Designing a nanobody against MobB

The target is MobB, molybdopterin-guanine dinucleotide biosynthesis protein B, from Halalkalibacter wakoensis.

Target sequence: MGQHRRILQVVGYQNSGKTTLMETLISRCSELGMKVATVKHHGHATPQTNEATGKDSVRHQQAGADMTAVEGGGSLQIHVKQPSWSLDDILKLYENFSPDVILVEGFKKAPYPKVVLLRGEEDVSLIETATNIECVITWGNVQSMQAQRHSFPIFSINSPSTYTDYILQKLSDEK

Starting nanobody: QVQLVESGGGLVQPGRSLRLSCAASGYTFSRRWMAWYRQAPGKQRELVASIFDSGNIKYADSVKGRFTISRDNGKNTVYLQMNSLKPEDTAVYYCNVILQDYWGQGTQVTVSS

This is the structural model for those sequences.
Amino acid sequence: MGQHRRILQVVGYQNSGKTTLMETLISRCSELGMKVATVKHHGHATPQTNEATGKDSVRHQQAGADMTAVEGGGSLQIHVKQPSWSLDDILKLYENFSPDVILVEGFKKAPYPKVVLLRGEEDVSLIETATNIECVITWGNVQSMQAQRHSFPIFSINSPSTYTDYILQKLSDEK
Amino acid sequence: QVQLVESGGGLVQPGRSLRLSCAASGYTFSRRWMAWYRQAPGKQRELVASIFDSGNIKYADSVKGRFTISRDNGKNTVYLQMNSLKPEDTAVYYCNVILQDYWGQGTQVTVSS
């Protein structure tokens, strides 16, 4: 079985550009014909809207179901409630679908290869705590960060084709 | 040095079949993302089919149901079975390692009565 999964995390604090980068990577991978899976860590949000789920599935949840599913037209929506979900729990579920790439927004402490987005110098501690950094993208001064000699390249947020191509190249490399 | 060599092109009548081969050498093949592209005269090169190391496959809409991509990792070879060929399939067909600058020299497919 494929023990080597192509997983990439996009991490950063709120408003660092994570969602924009995620959308760009999803689009580029999809254009190449990849089966793309995504995960987002949602640490502060209210419950998600269930617009596609229909009323009867919400009634099952309200009646106490811990797991509900709605299928129609080749689309499956699953809601599973348990005390906590780890990234590895979610990745294990995705194994049933054989994605070509799994793109993860957040989960800063997970050990997978990651792109780190910095809003500026105030976020630099994220580099110190993150593991397995493929590259850093910053809204701040690139040259001041490059002076600190890191094992990973540092890009400006204003050079999206450059860092997008780099990220996709790294994702295509087998490690 | 990575090398990709396409073969199997030719002149065929509409409705007939051809099978293209792309032999790869120079590095580990089994974990690479592979694609067939084609380029008709005066047109941009377009993706025809992709095959990923997961086994996932994608086809362009224009060839869906008629073309089949496959790979034989033991032979380091990617195939494109082209059935029900149409004049619109006339092009040079290229094998590619996706997101890498490794291309074959191409093989001509001409579909003409």

The site on MobB combines helical residues, including Leu32, Leu168 and Ser172, with loop residues, including Arg6, Gly33, Met34 and Asp100. Numbering runs sequentially along each chain, without an antibody scheme. Every mutation is in the nanobody and is made on the parent sequence, meaning the best design so far. All structures and changes in binding here are computed, not measured.

1. Problem: Does p.Trp33Asn + p.Ser54His sacrifice binding strength? Solution: Yes, predicted strength falls sharply. In the parent, Trp33 of CDR1 lies against MobB's Arg6, Met34, Leu171 and Ser172, while Ser54 of CDR2 hydrogen-bonds to target Asp100. The variant has no reliable pose. Losing the broad ring may matter, but either mutation could be responsible.

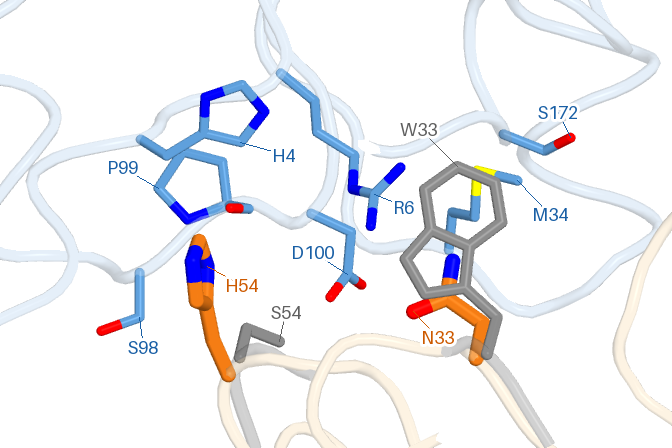
p.Trp33Asn + p.Ser54His overlaid on the parent's pose near target Arg6, Met34 and Asp100, with old side chains gray, new ones orange and target residues blue. Each close-up shows one of several predicted models, with close polar atoms joined by dashes; some don't hold up in repeat predictions, and the text doesn't count them.

2. Problem: How does p.Arg32Met + p.Leu99Val affect complex formation? Solution: Complex formation is predicted to be favoured, and both mutations carry forward. Arg32 in CDR1 only grazes MobB, and methionine makes no lasting contact. In CDR3, Val99 keeps target Leu168 and Ser172 but trades Leu32 for Gln169. These contacts do not readily explain the gain.

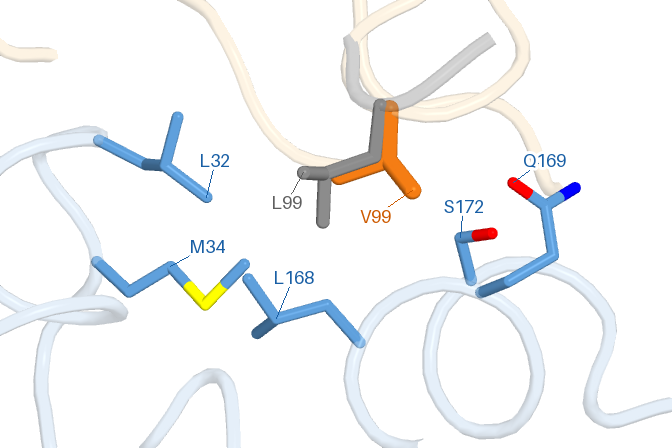
p.Leu99Val near target Leu32, Leu168, Gln169 and Ser172.

3. Problem: Does p.Trp33Tyr + p.Ser54Asn cost us anything in binding? Solution: Yes, a great deal of predicted binding is lost. Tyrosine is still aromatic and asparagine can still hydrogen-bond, yet the model cannot place this variant with confidence. Similar chemistry seems insufficient at one or both positions.

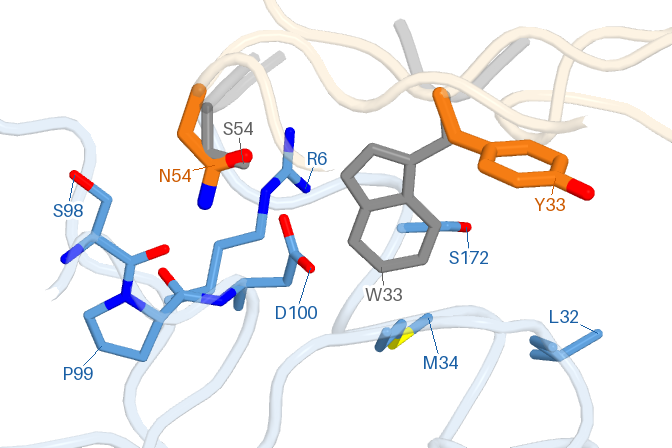
p.Trp33Tyr + p.Ser54Asn overlaid on the parent's pose near target Arg6, Met34 and Asp100.

4. Problem: Would the p.Ser54Gly variant outcompete the parent sequence? Solution: No, it is predicted to lose by a wide margin. Glycine removes the hydroxyl that bonds to target Asp100, and no dependable pose remains. That bond probably matters, although glycine may also loosen the loop.

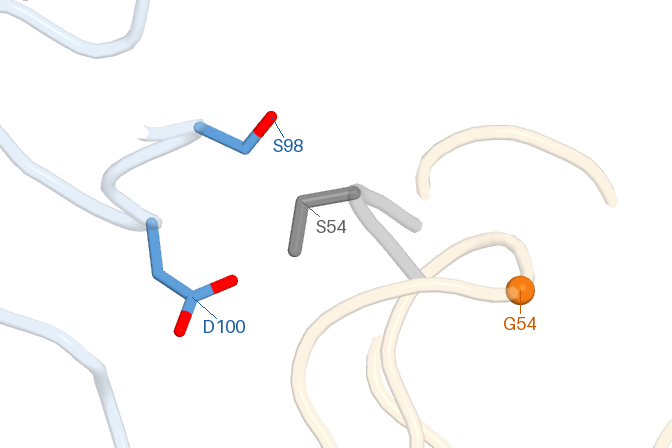
p.Ser54Gly overlaid on the parent's pose near target Ser98 and Asp100.

5. Problem: Would you expect p.Lys58Trp to help the nanobody engage MobB? Solution: Yes, it is predicted to help greatly, and it joins the parent sequence. Both side chains rest on target Gly33 from CDR2, but a flat ring may cover that exposed backbone better than flexible lysine. Elsewhere, nanobody Trp33 reaches target Val101, while framework Leu47 packs against target Leu32 and nanobody Ser50 bonds to that leucine's backbone.

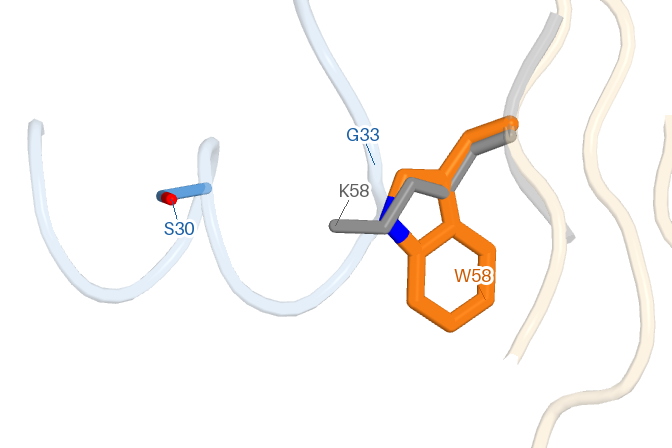
p.Lys58Trp near target Ser30 and Gly33.

6. Problem: Does the p.Ser54Thr + p.Val99Phe variant gain or lose affinity? Solution: It gains predicted affinity and becomes the parent sequence. Thr54 keeps the hydrogen bond to target Asp100 and adds packing there. Phe99 extends beyond MobB's Leu168 and Ser172 to Cys29, Leu32 and Met34, a greasy patch that plausibly suits a ring. Nanobody Ile98 and Gln100 gain hydrogen bonds, though contacts with target Val101 and Asp173 go. Neither mutation can take sole credit.

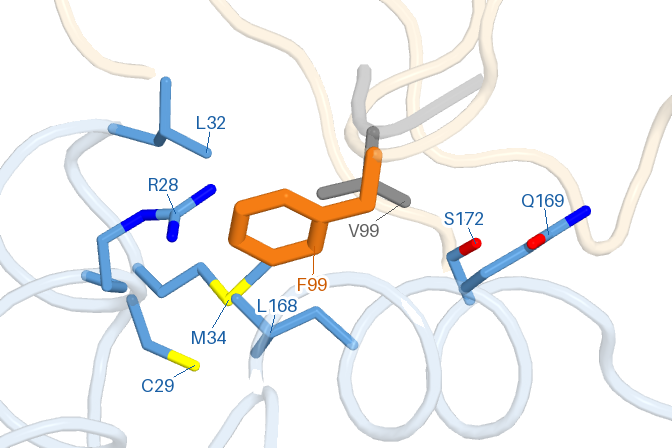
p.Val99Phe near target Cys29, Leu32, Met34 and Leu168.

7. Problem: Does p.Trp58Tyr + p.Phe99Trp sacrifice binding strength? Solution: No, predicted strength is about the same, and the parent stays. Tyr58 still covers target Gly33 and adds Leu32, while Trp99 adds target Arg28 to the existing contacts. Both positions seem to accept another aromatic, unless opposing effects cancel.

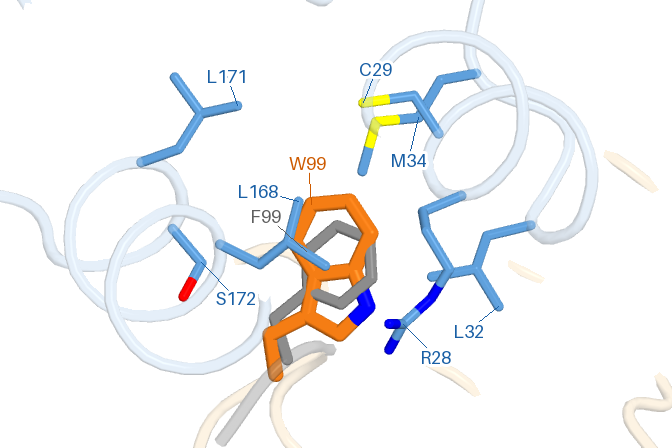
p.Phe99Trp near target Arg28, Cys29, Leu32 and Met34.

8. Problem: How does p.Ser50Tyr affect complex formation? Solution: Complex formation is predicted to be strongly disfavoured. Ser50 in CDR2 hydrogen-bonds to the backbone of target Leu32, and with tyrosine the pose becomes uncertain. A hydroxyl on a long ring probably cannot fit where serine's does.

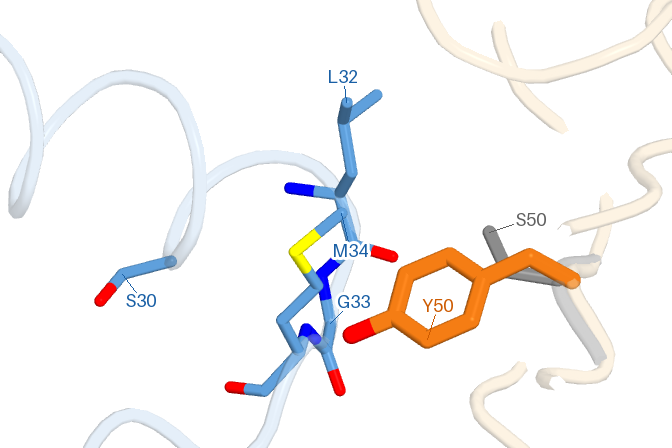
p.Ser50Tyr overlaid on the parent's pose near target Leu32, Gly33 and Met34.

9. Problem: Does p.Phe52Thr + p.Asn56His cost us anything in binding? Solution: Yes, the predicted loss is large. In CDR2, Thr52 gains a hydrogen bond to target Asp100 but gives up phenylalanine's packing on Gly33 and Met34. His56 still bonds to target Asp100 and touches Lys35, but loses the bond to Ser98's backbone. The new contacts apparently cannot replace the old.

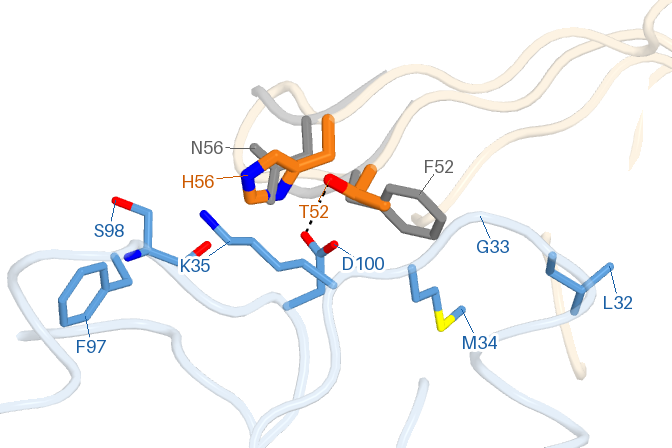
p.Phe52Thr + p.Asn56His near target Gly33, Met34, Ser98 and Asp100.

10. Problem: Would the p.Phe99Leu variant outcompete the parent sequence? Solution: Plausibly not; they are predicted to be evenly matched, so Phe99 stays. Leucine loses target Cys29 and Met34 but keeps Leu32, Leu168 and Ser172. The ring's extra reach therefore seems dispensable.

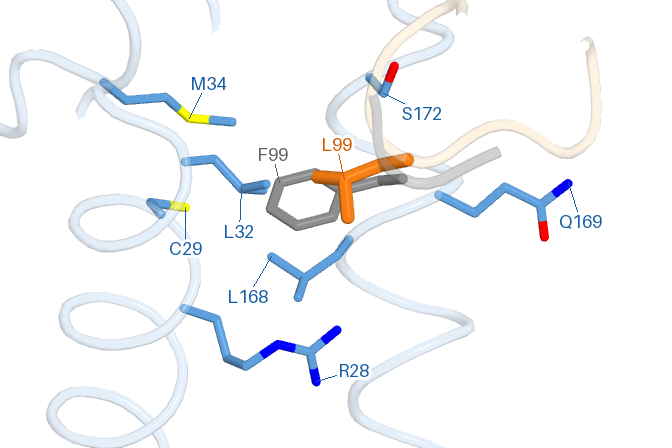
p.Phe99Leu near target Cys29, Leu32, Met34 and Leu168.

11. Problem: Would you expect p.Phe52Gly to help the nanobody engage MobB? Solution: No, it is predicted to hinder engagement severely. Glycine removes the ring spanning target Gly33, Met34 and Asp100, and the model finds no convincing complex. This lone mutation suggests that Phe52 is an anchor.

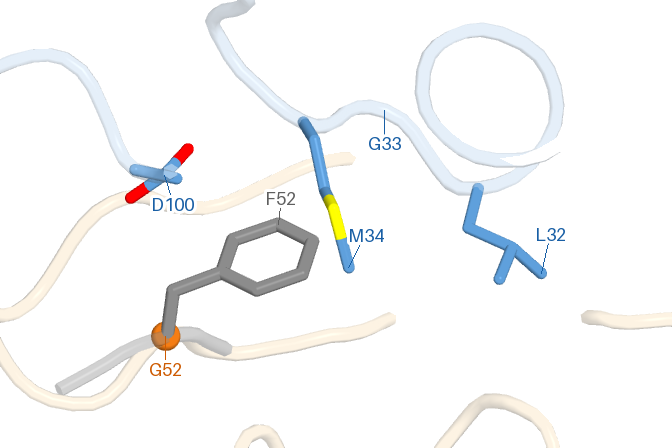
p.Phe52Gly overlaid on the parent's pose near target Gly33, Met34 and Asp100.

12. Problem: Does the p.Trp33Met + p.Thr54Ser variant gain or lose affinity? Solution: It loses predicted affinity. Met33 holds target Arg6, Met34 and Ser172 but misses Leu171. Ser54 keeps its bond to target Asp100 without threonine's packing. Either loss might explain the decline, which comes even though nanobody Gln100 regains its bond to target Asp173.

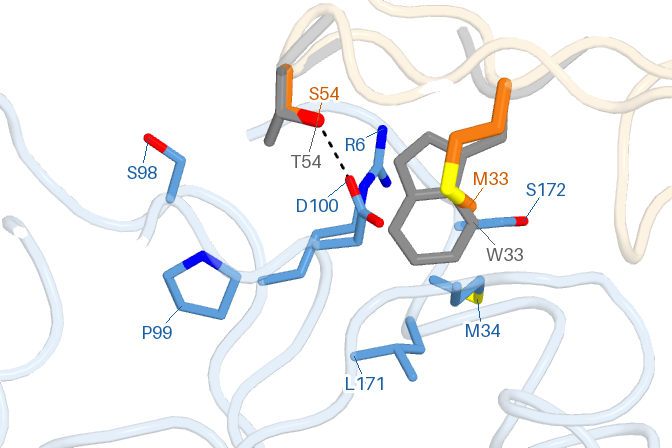
p.Trp33Met + p.Thr54Ser near target Arg6, Met34, Asp100 and Leu171.

13. Problem: Does p.Phe52Lys + p.Gln100Leu sacrifice binding strength? Solution: Yes, predicted strength drops steeply. Lysine replaces the ring over target Gly33 and Met34, and leucine in CDR3 cannot make glutamine's hydrogen bonds to target Ser172 and the Gln169 backbone. No trustworthy pose emerges, and the two effects cannot be separated.

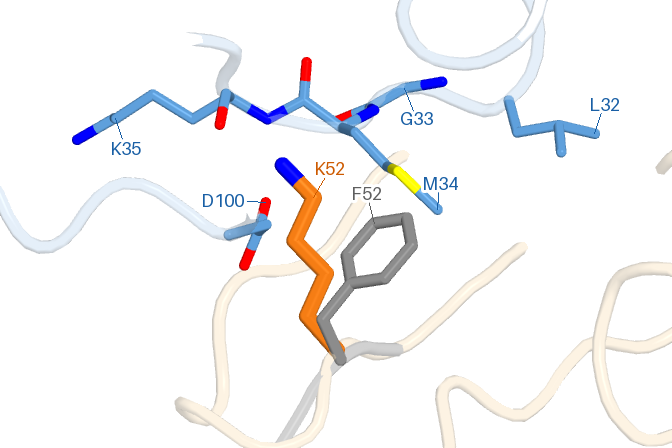
p.Phe52Lys overlaid on the parent's pose near target Gly33, Met34 and Asp100.

14. Problem: How does p.Phe52Leu + p.Thr54Asp affect complex formation? Solution: It is predicted to be heavily disfavoured. Leu52 keeps target Met34 and Asp100 but loses Gly33. Asp54 replaces a hydrogen bond with a negative charge beside target Asp100, which probably repels it. Nanobody Asn56 and Ile98 also lose their contacts with target Ser98 and Leu32, respectively.

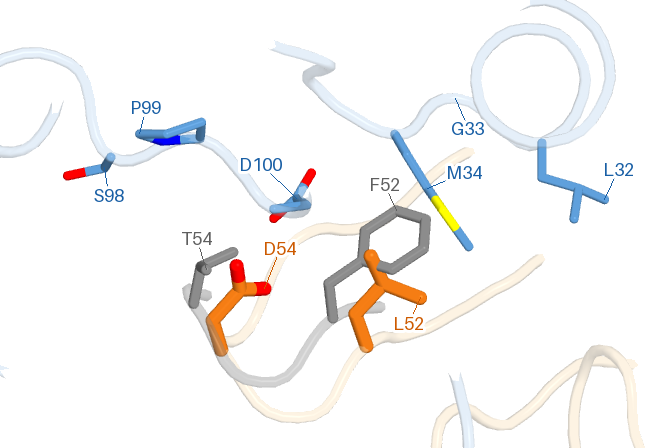
p.Phe52Leu + p.Thr54Asp near target Gly33, Met34 and Asp100.

15. Problem: Does p.Asp53Val + p.Phe99Tyr cost us anything in binding? Solution: Yes, predicted binding is far weaker. Valine in CDR2 cannot keep Asp53's salt bridge to target Arg6, and Tyr99 would bring a hydroxyl to the greasy patch around target Leu32. Without a credible pose, either explanation remains tentative.

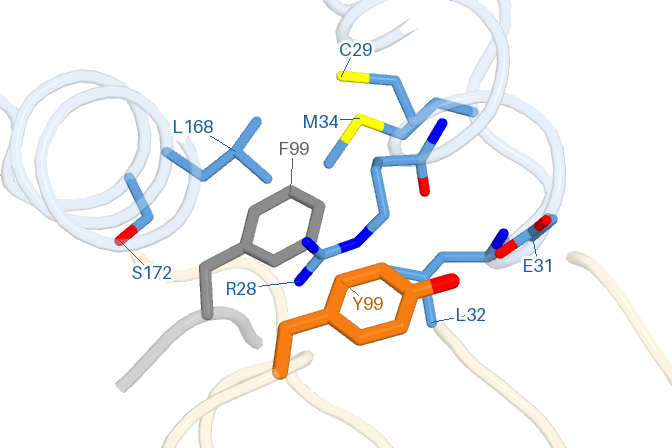
p.Phe99Tyr overlaid on the parent's pose near target Cys29, Leu32 and Leu168.

16. Problem: Would the p.Asp53Ser variant outcompete the parent sequence? Solution: Plausibly not; the prediction is roughly a tie, and Asp53 stays. Serine swaps the salt bridge to target Arg6 for a hydrogen bond and removes a negative charge near target Asp100. These effects may balance, so the salt bridge itself appears optional.

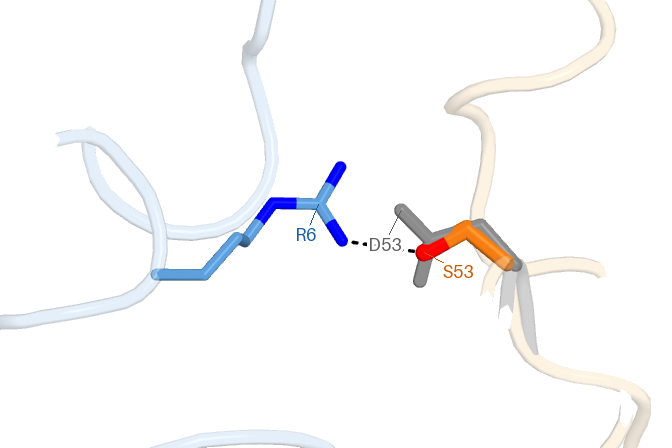
p.Asp53Ser beside target Arg6.

17. Problem: Would you expect p.Trp33Tyr + p.Thr54Met to help the nanobody engage MobB? Solution: No, engagement is predicted to suffer badly. Tyrosine offers less surface than tryptophan to target Met34 and Leu171, and methionine has no hydroxyl for target Asp100. The pose is unresolved, and either mutation could be the cause.

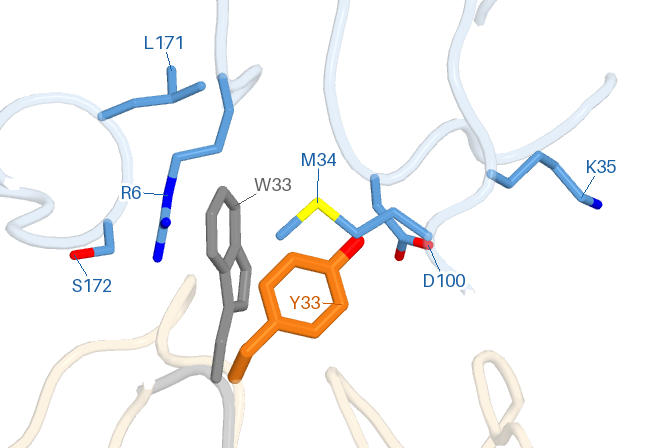
p.Trp33Tyr overlaid on the parent's pose near target Arg6, Met34 and Leu171.

The best design overall is design 6, which carries p.Arg32Met + p.Ser54Thr + p.Lys58Trp + p.Leu99Phe relative to the start. Its predicted binding is far better than the starting nanobody's, and its interface is modelled with confidence.

Final sequence: QVQLVESGGGLVQPGRSLRLSCAASGYTFSRMWMAWYRQAPGKQRELVASIFDTGNIWYADSVKGRFTISRDNGKNTVYLQMNSLKPEDTAVYYCNVIFQDYWGQGTQVTVSS

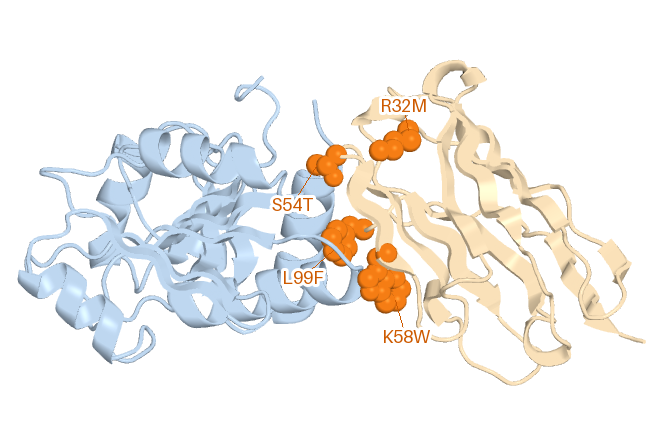
The final complex, with MobB pale blue, the nanobody pale orange and side chains that differ from the start as orange spheres.

So what does MobB want? The predictions favor aromatic cover over its Gly33 and Met34, supplied by nanobody Phe52 and Trp58, with tyrosine a possible alternative at 58. They also favor keeping nanobody Trp33, although it is only ever changed together with position 54. Position 99 is more forgiving: phenylalanine and leucine do about equally well against the target's Leu32 and Leu168, and tryptophan appears tolerated.

Around this packing, the predictions favor compact polar side chains on the nanobody: serine at 50 for the target's Leu32 backbone, threonine or serine at 54 for its Asp100, and aspartate or serine at 53 for its Arg6. Nanobody Asn56 and Gln100 add hydrogen bonds that look worth keeping, though neither is tested alone. The predictions argue against a bulky ring at 50, losing the ring at 52, and giving up the hydroxyl at 54, whether for glycine or, less certainly, for a larger or acidic side chain.